# Designing a nanobody against the lactose phosphotransferase system repressor

The target is the lactose phosphotransferase system repressor from Bacillota.

Target sequence: MIPYERQKKIIRILADKDLVKIDELQTQLPNISISTLRRDLKSLEANGKIEYLVGGAIKASMTTSELPMSQKTMLHDEQKKLIAVRAANEVTDYESIYIDSGSTSALLINCLLDRDITIYTTNTAVLNIAGDINATIIVLGGRYNSRISSLSGTLTENNLSGLYFDRAFLGVNGIDDERGVTTPDIAEATKKRLIKSNAKQTYLLCDSSKFHKISAVRAFDLNDVVLISDKNDTAISKLVPILLPDIKRRDS

Starting nanobody, numbered sequentially along the chain: QVQLVETGGGLVQAGGSLRLSCVASGGTSSIGSMGWFRQAPGKERDFVAGIFRSNGNTYYQDSVKGRFTISRDNAKNTVYLQMNSLKPEDTAVYYCKANIRPSSPGSLGYDVWGRGTLVTVSS

The two are predicted to dock like this:
């Protein structure tokens, strides 16, 4: 395994966990020596990709930059699928809904293609959908951000100001009981705020890796929202309801 | 300005039931969601149950699921909390909350709180 592939695997492992000790990391990389692993970690630290902590624990560096959409799609795939399915159960036919940018949101759109609904979205991943679609999909234009497959900015905001939604499903980059919903980008924060103000009911699509993470810009406080996640959280559940995937799924 | 008044608190033995009411007055047409929170002595205020006005959807904290039922009478601008199978751990001041939707797009809404009603569950 070449150093690039090995270091990419290290980053992937760290993205799944809050803190990892070198011993634990090595058990997931059994074909490399401890000295090779330490050299890789030094290289990653020098490039700002990881932090060493007291006690020999390692975590991925918290940055204001968002991971590319392709890497975000690979992270927590099972959790994202469960969240998307749970969110789809909240939708009633003949509604107008907003679905945000982001990888979990893209999975939700795919769950709803055969429903009798109108979907407004800024998620450009929808443009790759082919075949018969029963739902009406309206893509709101704007400035394209290719790194996160999203449309935003003043043109998007002008169009949103005249639209009202029965439900809105918003992605999050970080969620915290004190700082609320945060995102790395001002235009995304503004977009989320507008959508929340125009929706009768707002849901947050938030896998547990986003709990207690902070990004550069606060979009809004944790109020008047329903969180959909793969895990409960004690502090957040004191403020807003958390919907978890169904254990006893309706099976037909 | 929206105002919330809770009633129905009191002393009850474990296993008993109480029904709380929260009457909203003022500019109630702007209410998006309503809910119940509780604060036990020395603890933070915790979410209990919520209801969205437009669709009637209800949500519950896990510890009360199956025992508590939130409901709404939109004509009376009243939200109820039926509390069954009460436990000493349910002892708290129960607060009603309403979220007030913004009048302008892109503005933030705000929360209004009631004064609370005490529920005491004796063993």

Every structure and binding outcome here is a computer prediction, not a laboratory measurement.

## Trial 1: S107G

Q: The binder's Ser107, in CDR3, only grazes the target's Ser197. What happens when it becomes glycine?

A: The predicted effect is strongly positive, and this becomes the working design. Gly107 makes no lasting contact, although the binder's Phe52 now also rests against the target's Val225. Glycine may let the loop bend in a way serine resists.

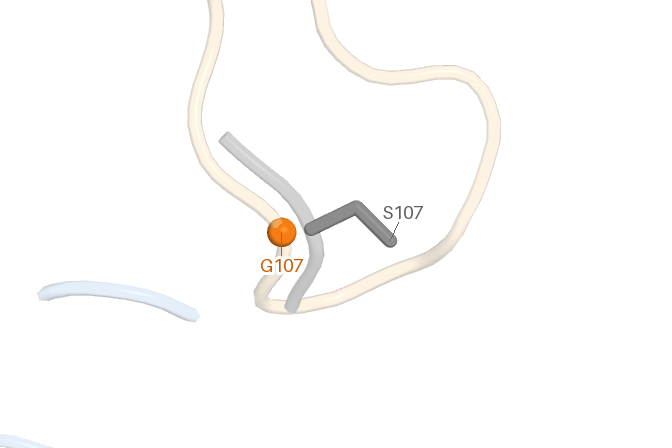
S107G, with no target residue near enough to draw; close-ups show old side chains in gray, new ones in orange and target residues in blue. Throughout, dashed lines are the polar contacts of just the one model drawn; a bond that most other predictions lack is treated as absent in the text.

## Trial 2: F52Y, S54W and R101F

Q: In CDR2, Phe52 lies against the target's Gln201, Asp224, Val225 and Val226, and Ser54 against its Lys200. Arg101 in CDR3 forms a salt bridge with the target's Asp224 and hydrogen bonds to the backbone of its Ala199 and Lys200. How do tyrosine, tryptophan and phenylalanine, respectively, fare?

A: The variant ranks far lower and is dropped. No reliable binding pose emerges. Losing the salt bridge is a plausible cause, but the mutations cannot be judged separately.

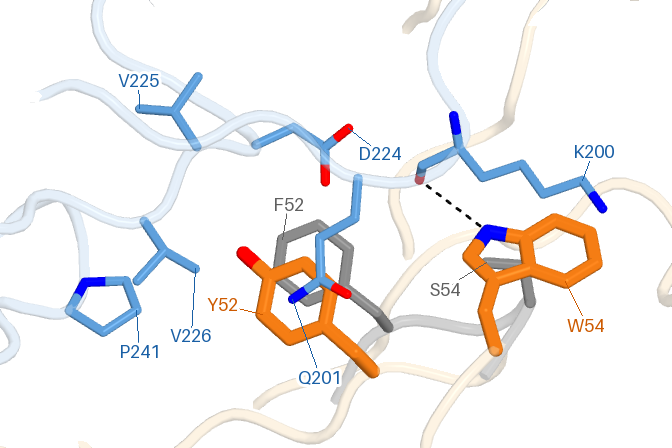
F52Y and S54W, with target residues including Lys200, Gln201, Asp224 and Val226.

## Trial 3: N99V

Q: Asn99 in CDR3 hydrogen bonds to the target's Asn223 and sits against its Asp224. What does valine do here?

A: It is predicted to be very harmful, so asparagine stays. The model cannot place the binder with confidence. A branched, nonpolar side chain probably suits these polar neighbors poorly.

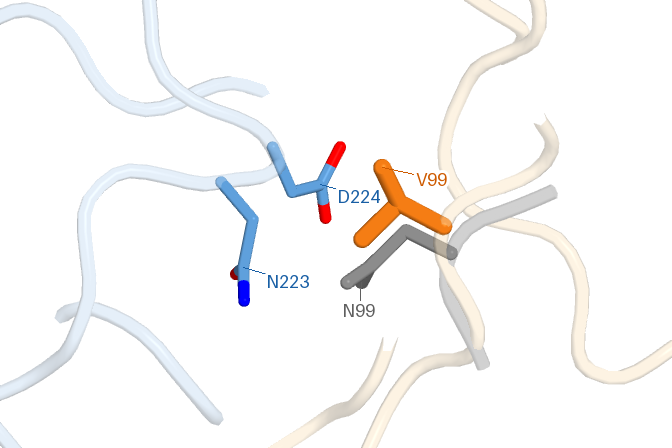
N99V beside the target's Asn223 and Asp224.

## Trial 4: N99G and G106D

Q: Asn99 meets the target's Asn223 and Asp224, while the backbone of Gly106 in CDR3 hydrogen bonds to its Ser197. What if they become glycine and aspartate, respectively?

A: The pair is computed to be highly unfavorable and is discarded. The pose is uncertain. Either removing a polar side chain at 99 or adding one at 106 could be responsible.

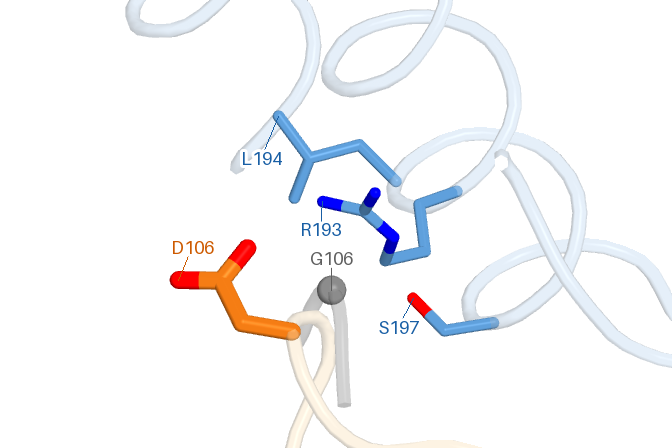
G106D with the target's Arg193, Leu194 and Ser197.

## Trial 5: S54G and D111L

Q: Ser54 rests on the target's Lys200, and Asp111 in CDR3 brushes its Asn223. What follows from glycine at 54 and leucine at 111?

A: This variant underperforms in silico and is not kept. Leu111 settles against Asn223, but Gly54 hardly reaches Lys200. The binder's Asn55 and Asn99 also lose their hydrogen bonds to the target's Gln201 and Asn223, which may outweigh the new packing.

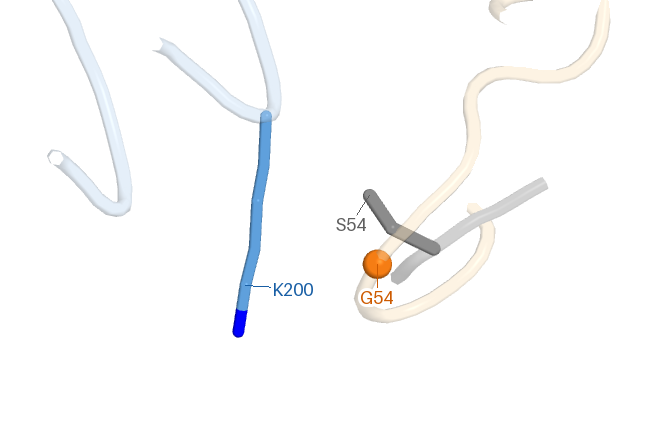
S54G next to the target's Lys200.

## Trial 6: N99K

Q: Asn99 bonds to the target's Asn223 and touches its acidic Asp224. How does a positively charged lysine compare?

A: The predicted effect is sharply negative, and the working design stands. No dependable pose is found. Opposite charges attract, but lysine may simply be too long for this spot.

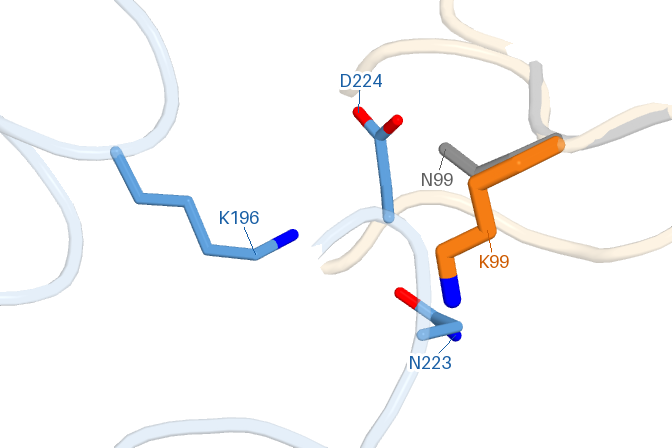
N99K laid onto the earlier design's pose, with the target's Lys196, Asn223 and Asp224.

## Trial 7: F52D, G106S and L108F

Q: Phe52 covers the target's Gln201 and Asp224 to Val226, Gly106 bonds to its Ser197, and Leu108 in CDR3 leans on its Arg193 and Phe220. What do aspartate, serine and phenylalanine, respectively, bring?

A: The combination ranks much lower and is set aside. Its placement on the target is unresolved. Aspartate at 52 would bring like charges together at Asp224 and give up nonpolar packing, though the other mutations may share the blame.

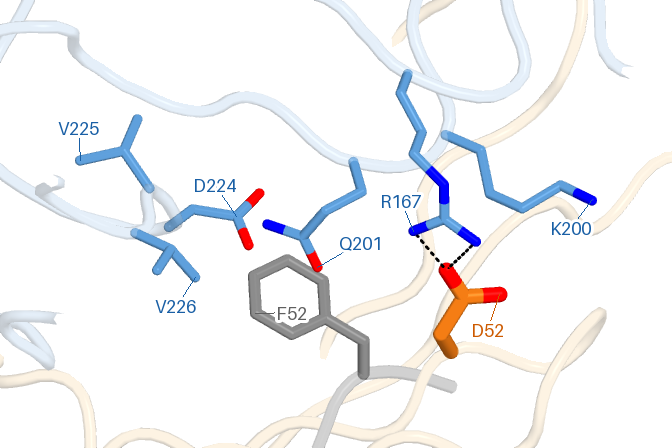
F52D among target residues including Gln201, Asp224, Val225 and Val226.

## Trial 8: G106E

Q: Gly106 reaches the target's Ser197 through its backbone. What is the effect of glutamate alone here?

A: It is predicted to be severely harmful, so glycine remains. No convincing complex forms in the model. The loop probably runs too close to the target's helix for a side chain, or needs a bend that glycine makes easily.

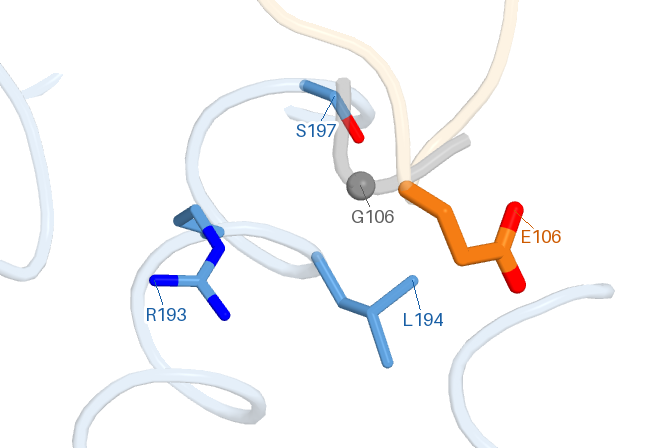
G106E laid onto the earlier design's pose, with the target's Arg193, Leu194 and Ser197.

## Trial 9: S54R, N57E and G106Y

Q: Ser54 touches the target's Lys200, Asn57 in CDR2 hydrogen bonds to its Gln201, and Gly106 bonds to its Ser197. What about arginine, glutamate and tyrosine, respectively?

A: The variant underperforms badly in silico and is rejected. Its pose is unreliable. Given the previous trial, replacing Gly106 could be enough to explain this, so little is learned about the other mutations.

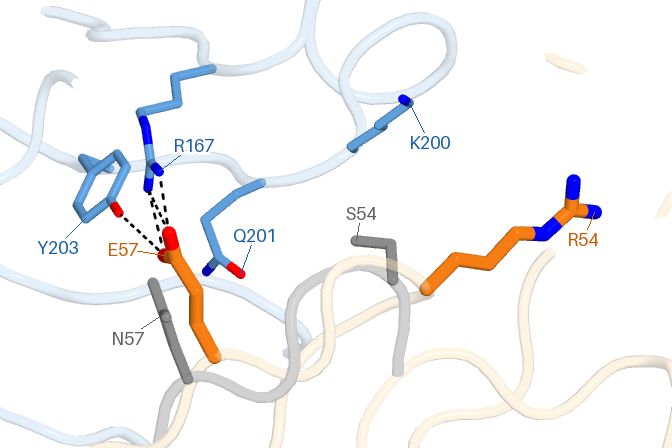
N57E and S54R with the target's Arg167, Lys200, Gln201 and Tyr203.

## Trial 10: K97A

Q: Lys97, at the base of CDR3, makes only glancing contact with the target's Asn223. What does shortening it to alanine do?

A: The mutation is computed to be strongly unfavorable, and lysine is retained. The model finds no trustworthy pose. So light a contact does not explain the result; Lys97 may help support the loop.

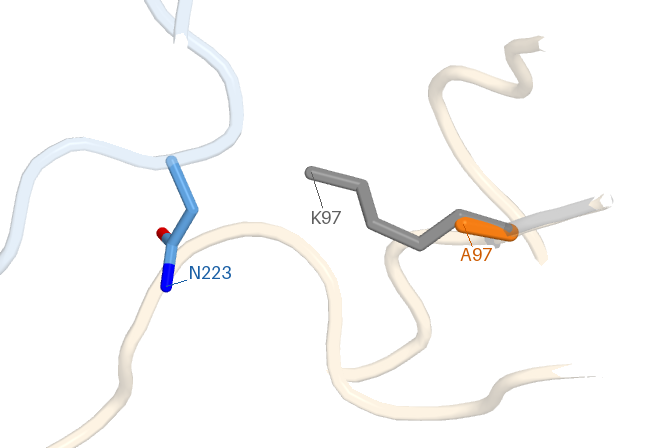
K97A laid onto the earlier design's pose, with the target's Asn223.

## Trial 11: S54R and L108Y

Q: Ser54 lies against the target's Lys200, and Leu108 against its Arg193 and Phe220. How do arginine at 54 and tyrosine at 108 perform?

A: The pair outperforms the working design in silico and replaces it. Arg54 still rests on Lys200. Tyr108 no longer packs against Phe220, but both touches and hydrogen bonds to Arg193. A ring bearing a hydroxyl plausibly suits arginine's flat, polar tip, although neither mutation is tested alone.

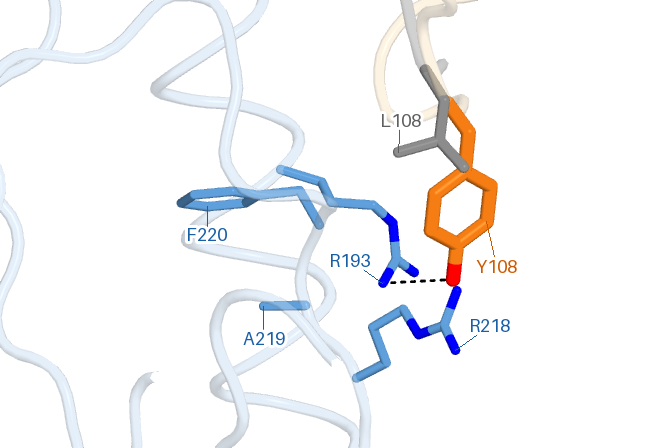
L108Y with the target's Arg193, Arg218, Ala219 and Phe220.

## Trial 12: N57Q, T58I and N99S

Q: Asn57 bonds to the target's Gln201, its neighbor Thr58 has no stable contact, and Asn99 meets the target's Asn223 and Asp224. What comes of glutamine, isoleucine and serine, respectively?

A: The predicted effect is positive, and all three are carried forward. Gln57 only skims the target's Glu90, Arg167 and Gln201, and Ile58 makes no lasting contact. Ser99 sits against Asp224 and hydrogen bonds to its backbone, suggesting that a small polar group fits, though the credit cannot be divided.

The binder's framework contacts also shift. Phe37 now packs against the target's Lys238 and Leu239, and Arg45 bonds to the Lys238 backbone. Meanwhile Lys238 loses its salt bridge to the binder's Glu44, its packing with Asp46 and its backbone bond to Phe47.

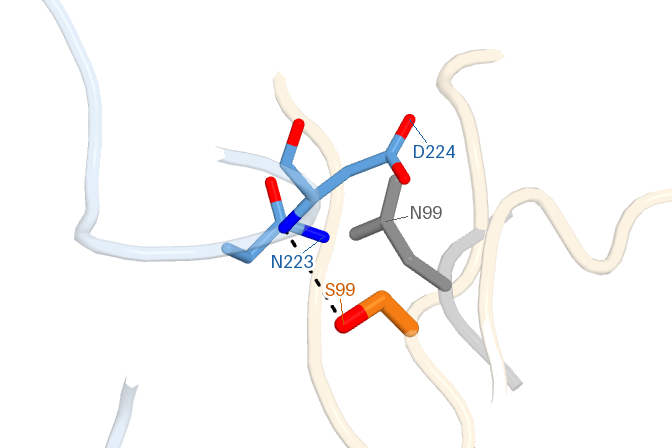
N99S beside the target's Asn223 and Asp224.

## Trial 13: Y59H

Q: Tyr59 in CDR2 hydrogen bonds to the target's Glu90 and Tyr203 and lies on its Val226 and Leu243. What changes with histidine?

A: The design ranks far lower, so tyrosine stays. His59 keeps the packing and the Glu90 bond but trades Tyr203 for the target's Gln201. The binder even gains contacts, from its Ser33 backbone to Asp224, Phe37 to Val240 and Gln57 to Arg167. The contacts do not readily explain so large a drop; tyrosine's longer reach may matter.

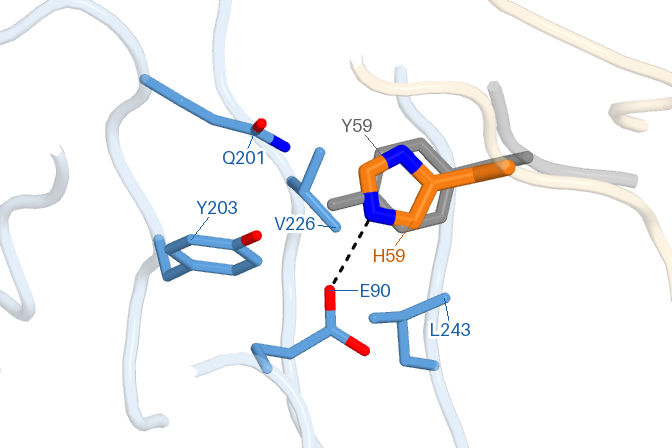
Y59H with the target's Glu90, Gln201, Tyr203, Val226 and Leu243.

## Trial 14: D111H

Q: Asp111 lightly touches the target's Leu222 and Asn223. How does histidine fare in its place?

A: It is predicted to be harmful and is not adopted. His111 bonds to the Leu222 backbone and packs against Asn223. The binder's Glu44 regains its salt bridge to the target's Lys238, and Phe52 reaches its Pro241. However, the binder loses hydrogen bonds from Ser33 to Asp224, Ser99 to the Asp224 backbone, and the Gly106 backbone to Arg193. As with leucine, a closer fit here may disturb bonds elsewhere.

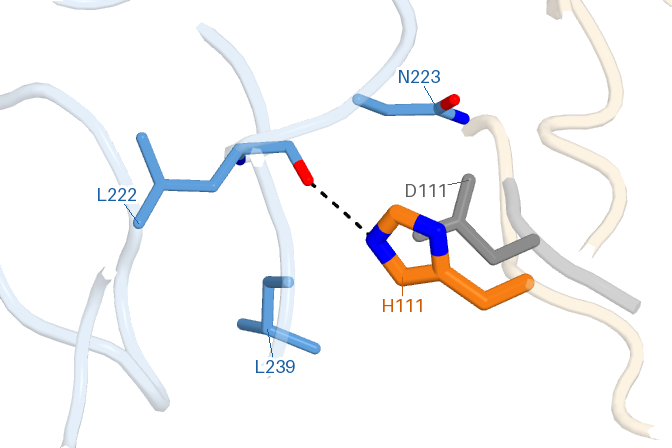
D111H with the target's Leu222, Asn223 and Leu239.

## Trial 15: R53F

Q: Arg53 in CDR2 has no persistent contact with the target. What does phenylalanine do there?

A: It is computed to be favorable and joins the working design. Phe53 makes no persistent contact either, so contacts do not explain the gain. An effect on the loop's shape is possible.

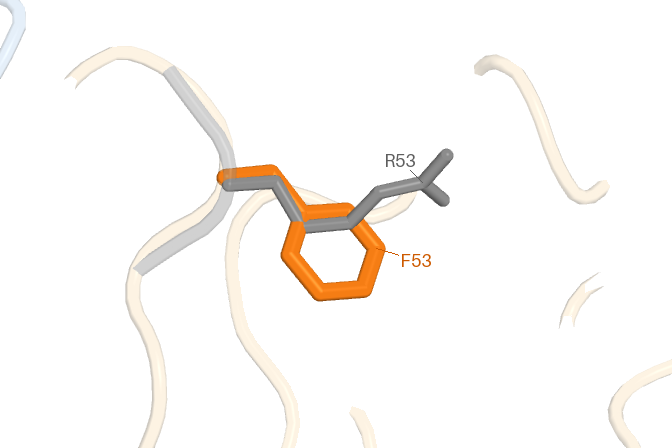
R53F, with no target residue near enough to draw.

## The overall best design

The design from trial 15 ranks far higher than the start and has a confidently predicted interface. It carries R53F, S54R, N57Q, T58I, N99S, S107G and L108Y.

Final sequence: QVQLVETGGGLVQAGGSLRLSCVASGGTSSIGSMGWFRQAPGKERDFVAGIFFRNGQIYYQDSVKGRFTISRDNAKNTVYLQMNSLKPEDTAVYYCKASIRPSSPGGYGYDVWGRGTLVTVSS

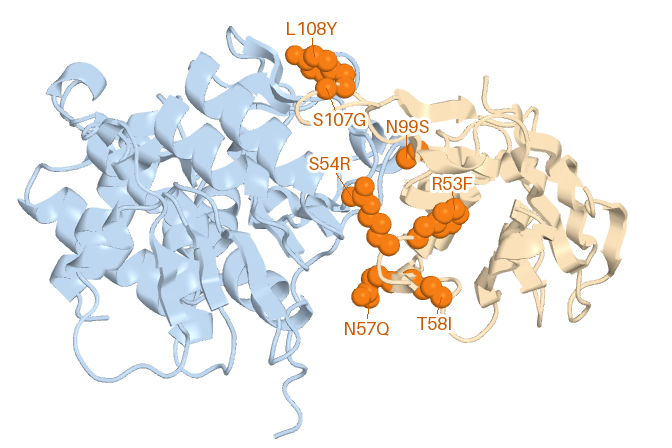
The final complex, with the target pale blue, the binder pale orange and side chains that differ from the start as orange spheres.

## What this target wants from a binder

The predictions favor aromatic rings over the target's patch around Val226. The binder's Phe52 supplies nonpolar packing there, while Tyr59 both packs and bonds to the target's Glu90 and Tyr203. Nearby, the binder's Arg54 rests on the target's Lys200 and Asn55 bonds to its Gln201. Framework residues Phe37, Arg45, Asp46 and Phe47 hold the target's stretch from Ser237 to Pro241.

At the target's Asn223 and Asp224, the models prefer compact polar partners: Ser33, serine or asparagine at 99, and Asp111. Against the helix bearing Arg193 and Ser197, they favor glycines at binder positions 106 and 107, followed by a tyrosine that can both pack and hydrogen bond. Phenylalanine at 53 is favored even without a steady contact.

The predictions argue against replacing Gly106, trimming Lys97, putting valine or lysine at 99, or putting histidine at 59 or 111. Changes to Phe52 and Arg101 also call for caution, though they rank lower only in combinations.